# Glycosyltransferase family 2 protein and a nanobody: swaps at the interface

The target is a bacterial glycosyltransferase family 2 protein.

Target sequence: MTAPSSSPPDTSLSAIVLVKNEAHQIRPCLETVGFADEVIVVDTGSTDDTVAQAQACGARVIETEWRGYSESKEIGCKTATCGWILWIDADERVTPALREEILAALRRTDTAGFYIPRKAIFLGRWIAHCGWYPDDVLRLFRREAGRFSDVLVHERVLVDGPVASLTSPLIHHTDPSLEHYLTKFNRYTSLAADQLYRSGRRFRLTDLLVRPIFAFFKMYVLKRGFLDGLPGLILCGLSASYVFAKYAKLWHRWQNPEDLPQDLHR

Starting nanobody, the first baseline: DVQLVESGGGVVQPGGSLRLSCVASGYTGSFGIMGWYRQAPGKEREKVAHIMLSGFTYYADSAKGRFTISRDESKNTVYLQMNSLRPEDTAAYYCRADALSEPRFYWGQGTLVTVSS

This is the structural model for those sequences.
Amino acid sequence: MTAPSSSPPDTSLSAIVLVKNEAHQIRPCLETVGFADEVIVVDTGSTDDTVAQAQACGARVIETEWRGYSESKEIGCKTATCGWILWIDADERVTPALREEILAALRRTDTAGFYIPRKAIFLGRWIAHCGWYPDDVLRLFRREAGRFSDVLVHERVLVDGPVASLTSPLIHHTDPSLEHYLTKFNRYTSLAADQLYRSGRRFRLTDLLVRPIFAFFKMYVLKRGFLDGLPGLILCGLSASYVFAKYAKLWHRWQNPEDLPQDLHR
Amino acid sequence: DVQLVESGGGVVQPGGSLRLSCVASGYTGSFGIMGWYRQAPGKEREKVAHIMLSGFTYYADSAKGRFTISRDESKNTVYLQMNSLRPEDTAAYYCRADALSEPRFYWGQGTLVTVSS
Repeated sequence: MTAPSSSPPDTSLSAIVLVKNEAHQIRPCLETVGFADEVIVVDTGSTDDTVAQAQACGARVIETEWRGYSESKEIGCKTATCGWILWIDADERVTPALREEILAALRRTDTAGFYIPRKAIFLGRWIAHCGWYPDDVLRLFRREAGRFSDVLVHERVLVDGPVASLTSPLIHHTDPSLEHYLTKFNRYTSLAADQLYRSGRRFRLTDLLVRPIFAFFKMYVLKRGFLDGLPGLILCGLSASYVFAKYAKLWHRWQNPEDLPQDLHR
Repeated sequence: DVQLVESGGGVVQPGGSLRLSCVASGYTGSFGIMGWYRQAPGKEREKVAHIMLSGFTYYADSAKGRFTISRDESKNTVYLQMNSLRPEDTAAYYCRADALSEPRFYWGQGTLVTVSS
């Protein structure tokens, strides 16, 4: 038995959240998108309580193996039934002002997509400089107009039609602690060094000494990180340390190719 | 077969109250989102309110402060308490329920609400 035949309203909204192992973040995230007509969670292999938490909120969960960002996003969009798509990561929050702006945007007939400004919170502080802001992300688009790139290494939403910008922010809750940040720091510097090593990039002493100093100078001075207080200084120092650690790890790989740490971070 | 059956509509004077009910039958799982939509004569169907399994509620601006949505999981029922009714609330009211564990949603047949003096 079918309801009266009617097309979906043009102003309807599907919120889609891509997630892996974010049990502590998923409920706060989903609460900020509860205004959507449809809430979908694409889970790419969580081993914690993420799926159960999402289901307890009333989100429809699609469990899938990780197949890359573009393919995972495509799965979510194929399931969505509404005229508009809102992509949100599990560590992000839609502010009340952004919600109202999104609801108004759904009525626009001259626009196929919207960039949303994203504010990153690091150590309790919005990082307005350091090269972290402005950070405009294409997260709201008409379902039929959106395409995910499957050709390039960097996945992107491609929108057929005019694109505009919203002004109210999406809040990105980065690492909840320095401990969490440093765990990711260790993993990512290892991956980056592996990538450089596999590409044949040879170590040079200037990579170890000059690049970190320039990274700090660029972020702290040129990108005005000094205006972000002590969290800004810490971020810039850690970012310089990232570059240093990456090249130190590259040097060690060339010195000891048999000792590559293949298992430690999987 | 999943069926959503609305009840509680009728004719009421401005300022009056009505309580709509929607009972879901034929489904053994949970609904993630249940809600109410309405369609006035000559107008597009519009959302009035919905409630998520978590208890989160959403109300359209036209309903805020006057309508209250609630759900009873033991009876697979969603309610809409409508207070301070106005003539512009006159519409057919439809229940919608979205299945939690599969990509399906269901519509009811509707119940008429008429607000007139």

The structures and the binding changes below are all computed from modelled interfaces; none has been measured.

## L53F, S54W and E102N

Q: Tighter or looser predicted binding after L53F, S54W and E102N together?

A: Much looser, by prediction, so the baseline stays. In the baseline, Leu53 and Ser54 of CDR2 rest on the target's Gly58 and Cys57, while Glu102 of CDR3 only brushes the target's Arg60. The model finds no reliable placement for the new design, so its contacts are unknown. Two large aromatic rings may be too bulky for the space beside Cys57 and Gly58, but the three swaps cannot be separated.

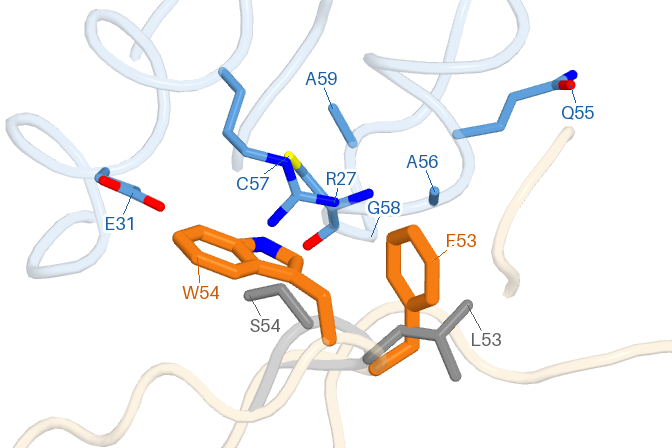
L53F and S54W laid onto the baseline's pose near the target's Gln55, Ala56, Cys57 and Gly58, with old side chains gray, new ones orange and target residues blue. In every panel, a dashed line is a polar contact in that particular model; the discussion ignores those that don't recur across predictions.

## L100V

Q: Is L100V deleterious to binding of the target?

A: Yes, it is predicted to be deleterious, and the baseline is kept. Leu100 in CDR3 packs against the target's Gln55, at a helix, and Gly58, in the loop that follows. Val100 still reaches Gln55 but loses Gly58. Phe56 of the binder picks up a contact with the target's Glu31, which does not make up the difference. Valine's shorter side chain probably fills this spot less well.

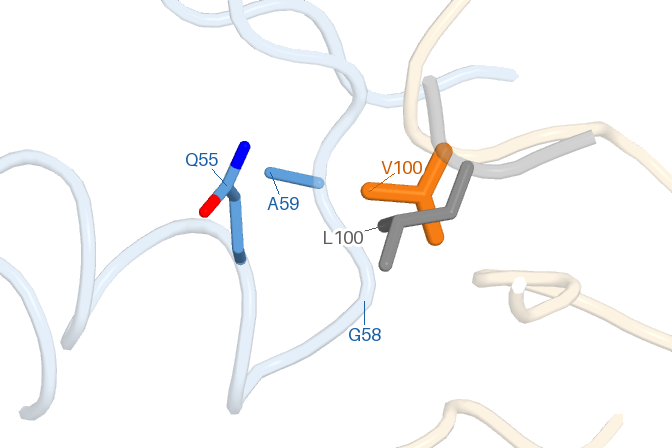
L100V beside the target's Gln55, Gly58 and Ala59.

## L100W

Q: Suppose L100W were introduced into the binder. What would happen to its binding?

A: It would probably weaken, according to the model, so Leu100 remains in the baseline. Yet Trp100 gains contacts: it keeps Gln55 and Gly58, adds packing on the target's Arg60, and hydrogen-bonds through its side chain to the backbone of Ala59 and through its own backbone to Arg60. The binder's Arg104 also forms a salt bridge with the target's Glu38. Against this, two like-charged pairs come close: the binder's Lys64 with the target's Arg99, and Arg104 with Arg60. That repulsion may outweigh the gains.

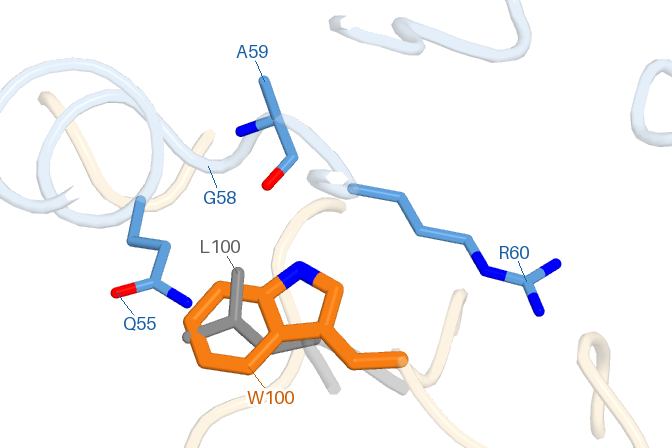
L100W beside the target's Gln55, Gly58, Ala59 and Arg60.

## M52Y

Q: Describe the change in predicted affinity resulting from M52Y.

A: Predicted affinity falls sharply, and the baseline is unchanged. Met52 in CDR2 packs on the target's Gly34, Val39 and Gly58, a mostly nonpolar patch. With Tyr52 the model no longer settles on a dependable interface, so there are no new contacts to read. This is a single swap, so the loss belongs to it. A flexible, nonpolar side chain plausibly suits this patch better than a rigid ring carrying a hydroxyl.

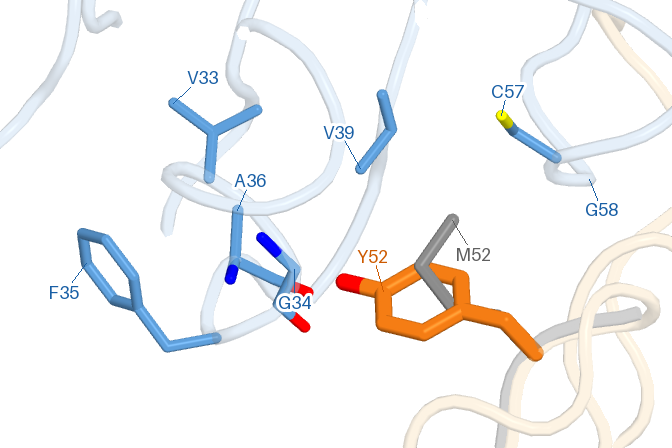
M52Y laid onto the baseline's pose, near the target's Gly34, Val39 and Gly58.

## S54R and L100I

Q: If we make S54R and L100I, do we lose affinity?

A: Yes, predicted affinity falls a long way, and neither swap is carried forward. Ser54 sits against the target's Cys57, and Leu100 against Gln55 and Gly58. The modelled complex is too uncertain to show what Arg54 or Ile100 would touch. Arginine is far larger than serine and brings a charge, which may be hard to place beside Cys57. The pair was made together, so the share of each is unknown.

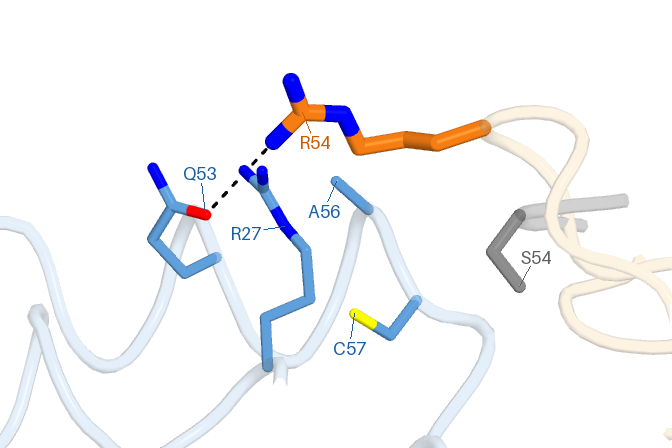
S54R near the target's Arg27, Gln53, Ala56 and Cys57.

## F56Y, Y58N and L100V

Q: Tighter or looser predicted binding after F56Y, Y58N and L100V?

A: Looser, by prediction; the baseline stands. Tyr56 keeps the packing of Phe56 on the target's Gly34 and adds a hydrogen bond to the target's Arg99. Asn58 still rests on Phe35, as Tyr58 did. Val100 keeps Gln55 but loses Gly58, as it does when L100V is made alone. The binder's Asp98 also gains a salt bridge with the target's Arg60. The new polar contacts do not rescue the design, and the smaller side chain at 100 probably contributes to the loss.

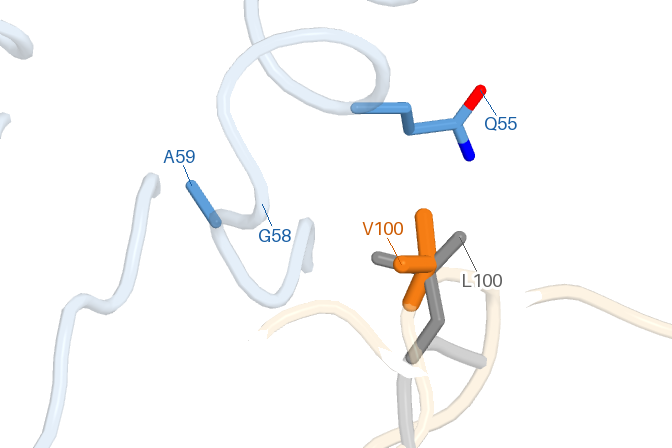
L100V, one of the three swaps, beside the target's Gln55, Gly58 and Ala59.

## I33Y, L53N and S54I

Q: Are I33Y, L53N and S54I deleterious to binding of the target?

A: Yes, strongly so by prediction, and the baseline is retained. Ile33 in CDR1 lightly touches the target's Asp37, Glu38, Val39 and Gly58; Leu53 packs on Gly58 and Ser54 on Cys57. No trustworthy interface is modelled for the changed binder. Losing the nonpolar side chain at 53 and adding bulk at 54 could both hurt, though the three swaps cannot be told apart.

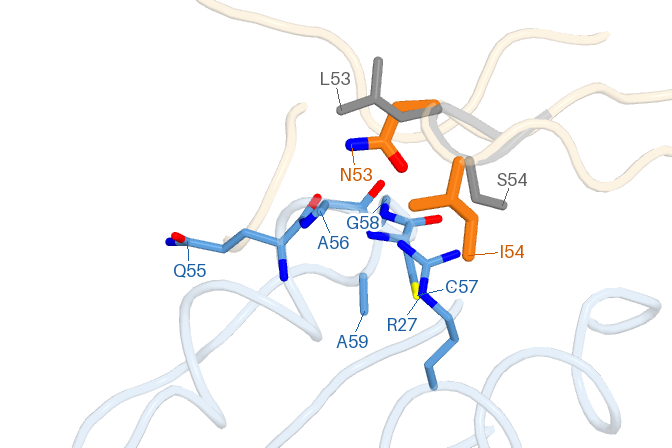
L53N and S54I laid onto the baseline's pose, near the target's Ala56, Cys57 and Gly58.

## E102I

Q: Suppose E102I were introduced into the binder. What would happen to its binding?

A: It would likely improve, the model says, and Ile102 joins the baseline. The contacts do not explain why. Glu102 in CDR3 only grazes the target's Arg60, and Ile102 does the same. Charge alone would suggest the opposite result, since glutamate could attract arginine. The gain is tied to this single swap, but its cause stays open.

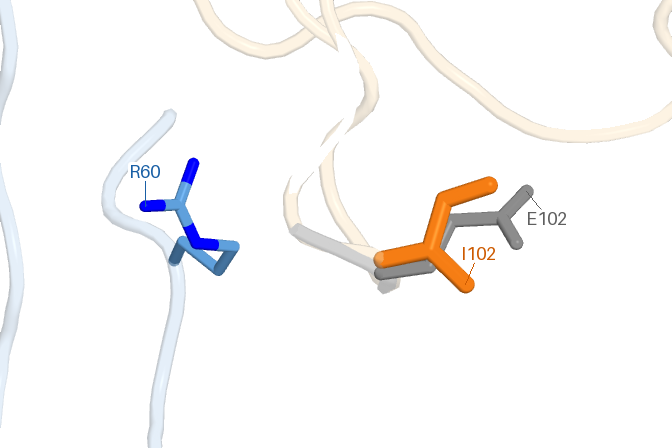
E102I beside the target's Arg60.

## L53S, I102E and F105P

Q: Describe the change in predicted affinity resulting from L53S, I102E and F105P.

A: Predicted affinity falls steeply, so the baseline keeps Leu53, Ile102 and Phe105. Leu53 packs on the target's Gly58, and Phe105 in CDR3 on Thr81, a loop residue. I102E undoes the previous swap. The new interface is not modelled with any confidence. Serine and proline both offer less nonpolar surface than the residues they replace, which may account for part of the loss, but the three effects are mixed.

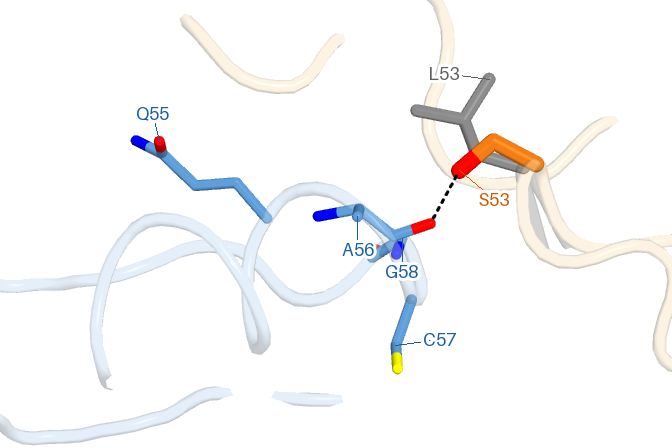
L53S near the target's Gln55, Ala56, Cys57 and Gly58.

## Y58L

Q: If we make Y58L, do we lose affinity?

A: Yes, predicted affinity falls, and Tyr58 stays in the baseline. Tyr58 in CDR2 packs on the target's Phe35 and Leu103. Leu58 holds on to Phe35 but loses Leu103, and the binder's Phe56 now leans on Phe35 too. Leucine is smaller than tyrosine and has no aromatic ring, so it probably covers this nonpolar pair less fully.

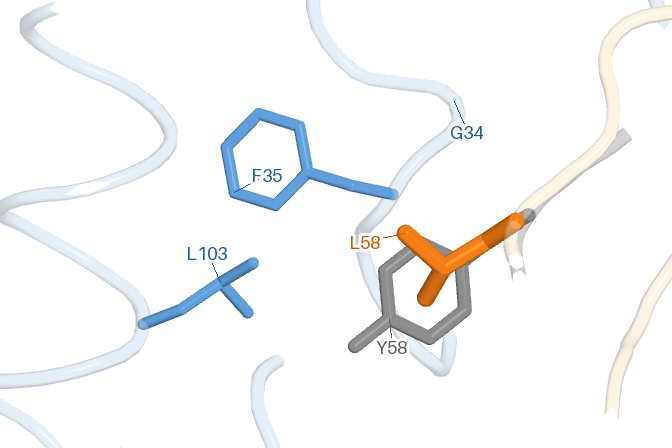
Y58L beside the target's Gly34, Phe35 and Leu103.

## F56L, A99P and P103R

Q: Tighter or looser predicted binding after F56L, A99P and P103R?

A: Tighter, by prediction, and all three enter the baseline. Leu56 packs on the target's Glu31 where Phe56 packed on Gly34. Pro99 grazes Arg60 much as Ala99 did. Arg103 gives up the packing of Pro103 on Arg60, but packs on Thr79 and hydrogen-bonds to the backbone of Lys78. Lys47 and Arg96 of the binder gain hydrogen bonds to the backbones of Phe35 and Asp37, while a backbone hydrogen bond between Ser54 and Cys57 is lost. Arginine's long, polar side chain may help at 103, though no single swap can claim the gain.

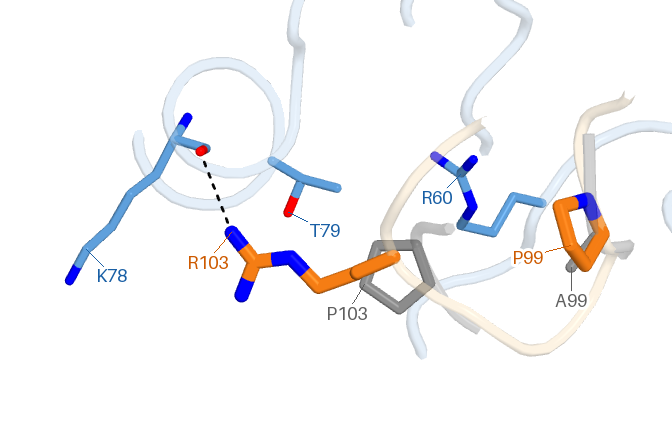
A99P and P103R near the target's Arg60, Lys78 and Thr79.

## H50F and R96Y

Q: Are H50F and R96Y deleterious to binding of the target?

A: Yes, they are predicted to be severely deleterious together, and the baseline is untouched. His50 in CDR2 hydrogen-bonds to the backbone of the target's Gly34 and packs on Phe35; Arg96 in CDR3 hydrogen-bonds to the backbone of Asp37. The model offers no firm interface for the new pair. Phenylalanine cannot make a side-chain hydrogen bond, and tyrosine lacks arginine's positive charge near Asp37. Either loss could matter.

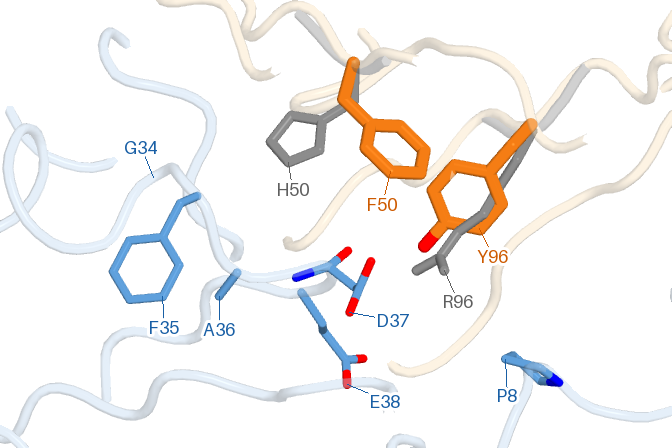
H50F and R96Y laid onto the baseline's pose, near the target's Gly34, Phe35 and Asp37.

## Y58N and R103G

Q: Suppose Y58N and R103G were introduced into the binder. What would happen to its binding?

A: It would probably weaken, by the model's estimate, so neither swap is kept. In the current baseline Tyr58 hydrogen-bonds to the backbone of the target's Glu31 and packs on Gly34 and Phe35; Asn58 keeps only Phe35. Arg103 contacts Lys78 and Thr79, whereas Gly103 merely grazes Arg60. Both new side chains are smaller and reach less of the target, a likely reason for the loss, though its split between them is unknown.

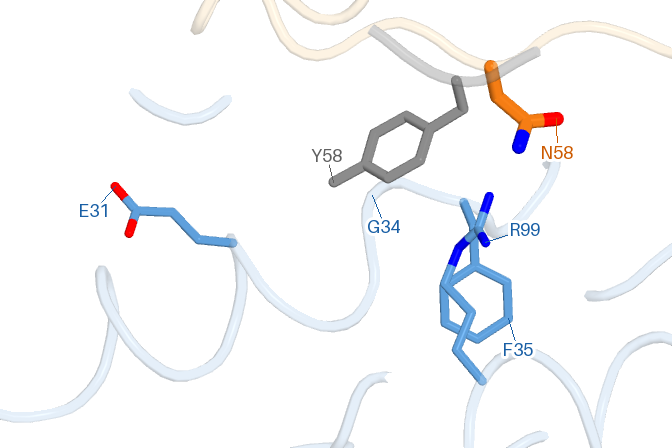
Y58N near the target's Glu31, Gly34, Phe35 and Arg99.

## D98N and S101D

Q: Describe the change in predicted affinity resulting from D98N and S101D.

A: Predicted affinity rises, and both swaps are carried forward. Asp98 in CDR3 only skims the target's Asp37, while Asn98 hydrogen-bonds to that residue's backbone. Position 101 has no steady contact with the target before or after. Arg103 now also packs on Arg60, despite their like charges, and Lys47 loses its hydrogen bond to the backbone of Phe35. Replacing a negative side chain beside Asp37 with a neutral one probably helps, but S101D was not tested apart from it.

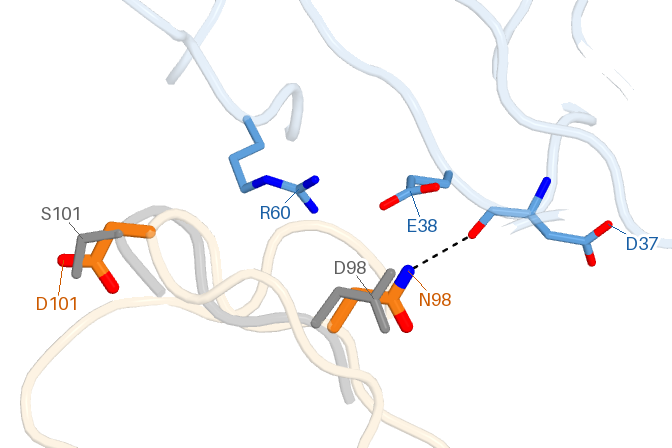
D98N and S101D near the target's Asp37, Glu38 and Arg60.

## S54L and L100Y

Q: If we make S54L and L100Y, do we lose affinity?

A: Yes, predicted affinity drops heavily, and the baseline holds. Ser54 rests on the target's Cys57 and Leu100 on Gly58. The model cannot place the altered binder reliably, so the new contacts are unknown. Both swaps add bulk where the binder meets the target closely, which may be the trouble, but the pair cannot be untangled.

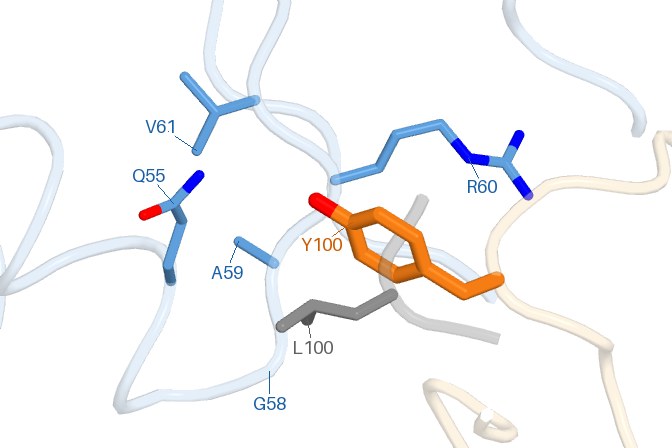
L100Y near the target's Gln55, Gly58, Ala59 and Arg60.

## The best design

The overall best is the last baseline, which carries E102I, F56L, A99P, P103R, D98N and S101D. It is predicted to bind far better than the starting nanobody.

Best design: DVQLVESGGGVVQPGGSLRLSCVASGYTGSFGIMGWYRQAPGKEREKVAHIMLSGLTYYADSAKGRFTISRDESKNTVYLQMNSLRPEDTAAYYCRANPLDIRRFYWGQGTLVTVSS

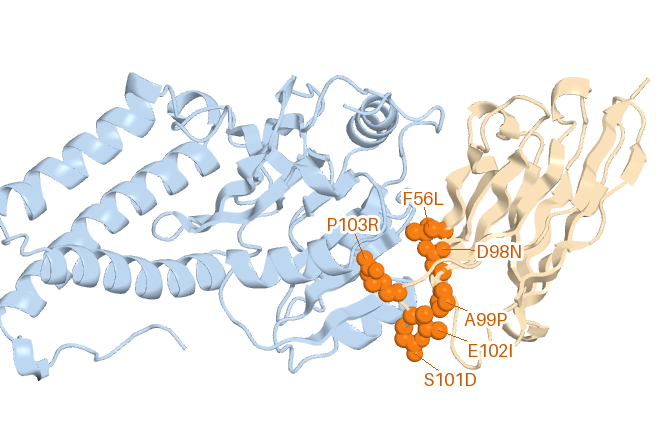
The whole complex, with the target pale blue, the binder pale orange and the side chains that differ from the start shown as orange spheres.

## What this target wants from a binder

The predictions favor a CDR2 that fits closely against the target's Gly34, Phe35 and the stretch from Ala56 to Gly58. Position 52 wants methionine rather than tyrosine. Position 58 wants tyrosine: leucine alone weakens predicted binding, and both designs with asparagine are weaker too. Serine at 54 and leucine at 53 look worth keeping, since every design that changes them does much worse, though always alongside other swaps. His50 also appears valuable, with the same doubt.

In CDR3, leucine at 100 is the best choice tried. Valine and tryptophan each weaken predicted binding alone, so more contacts do not guarantee a better design.

Around Asp37, the predictions favor positive or neutral polar side chains: Lys47 forms a salt bridge with it, and Arg96 and Asn98 hydrogen-bond to its backbone. Lys47 was never varied, and the evidence for the other two comes from paired swaps. Arginine at 103 reaches Lys78, Thr79 and Ala80, and appears helpful, again only in combination. Isoleucine at 102 is favored over glutamate for reasons the contacts do not show.

What to avoid, on these predictions, is bulk or charge at 54, a ring at 52, and trimming the side chains at 58 and 100.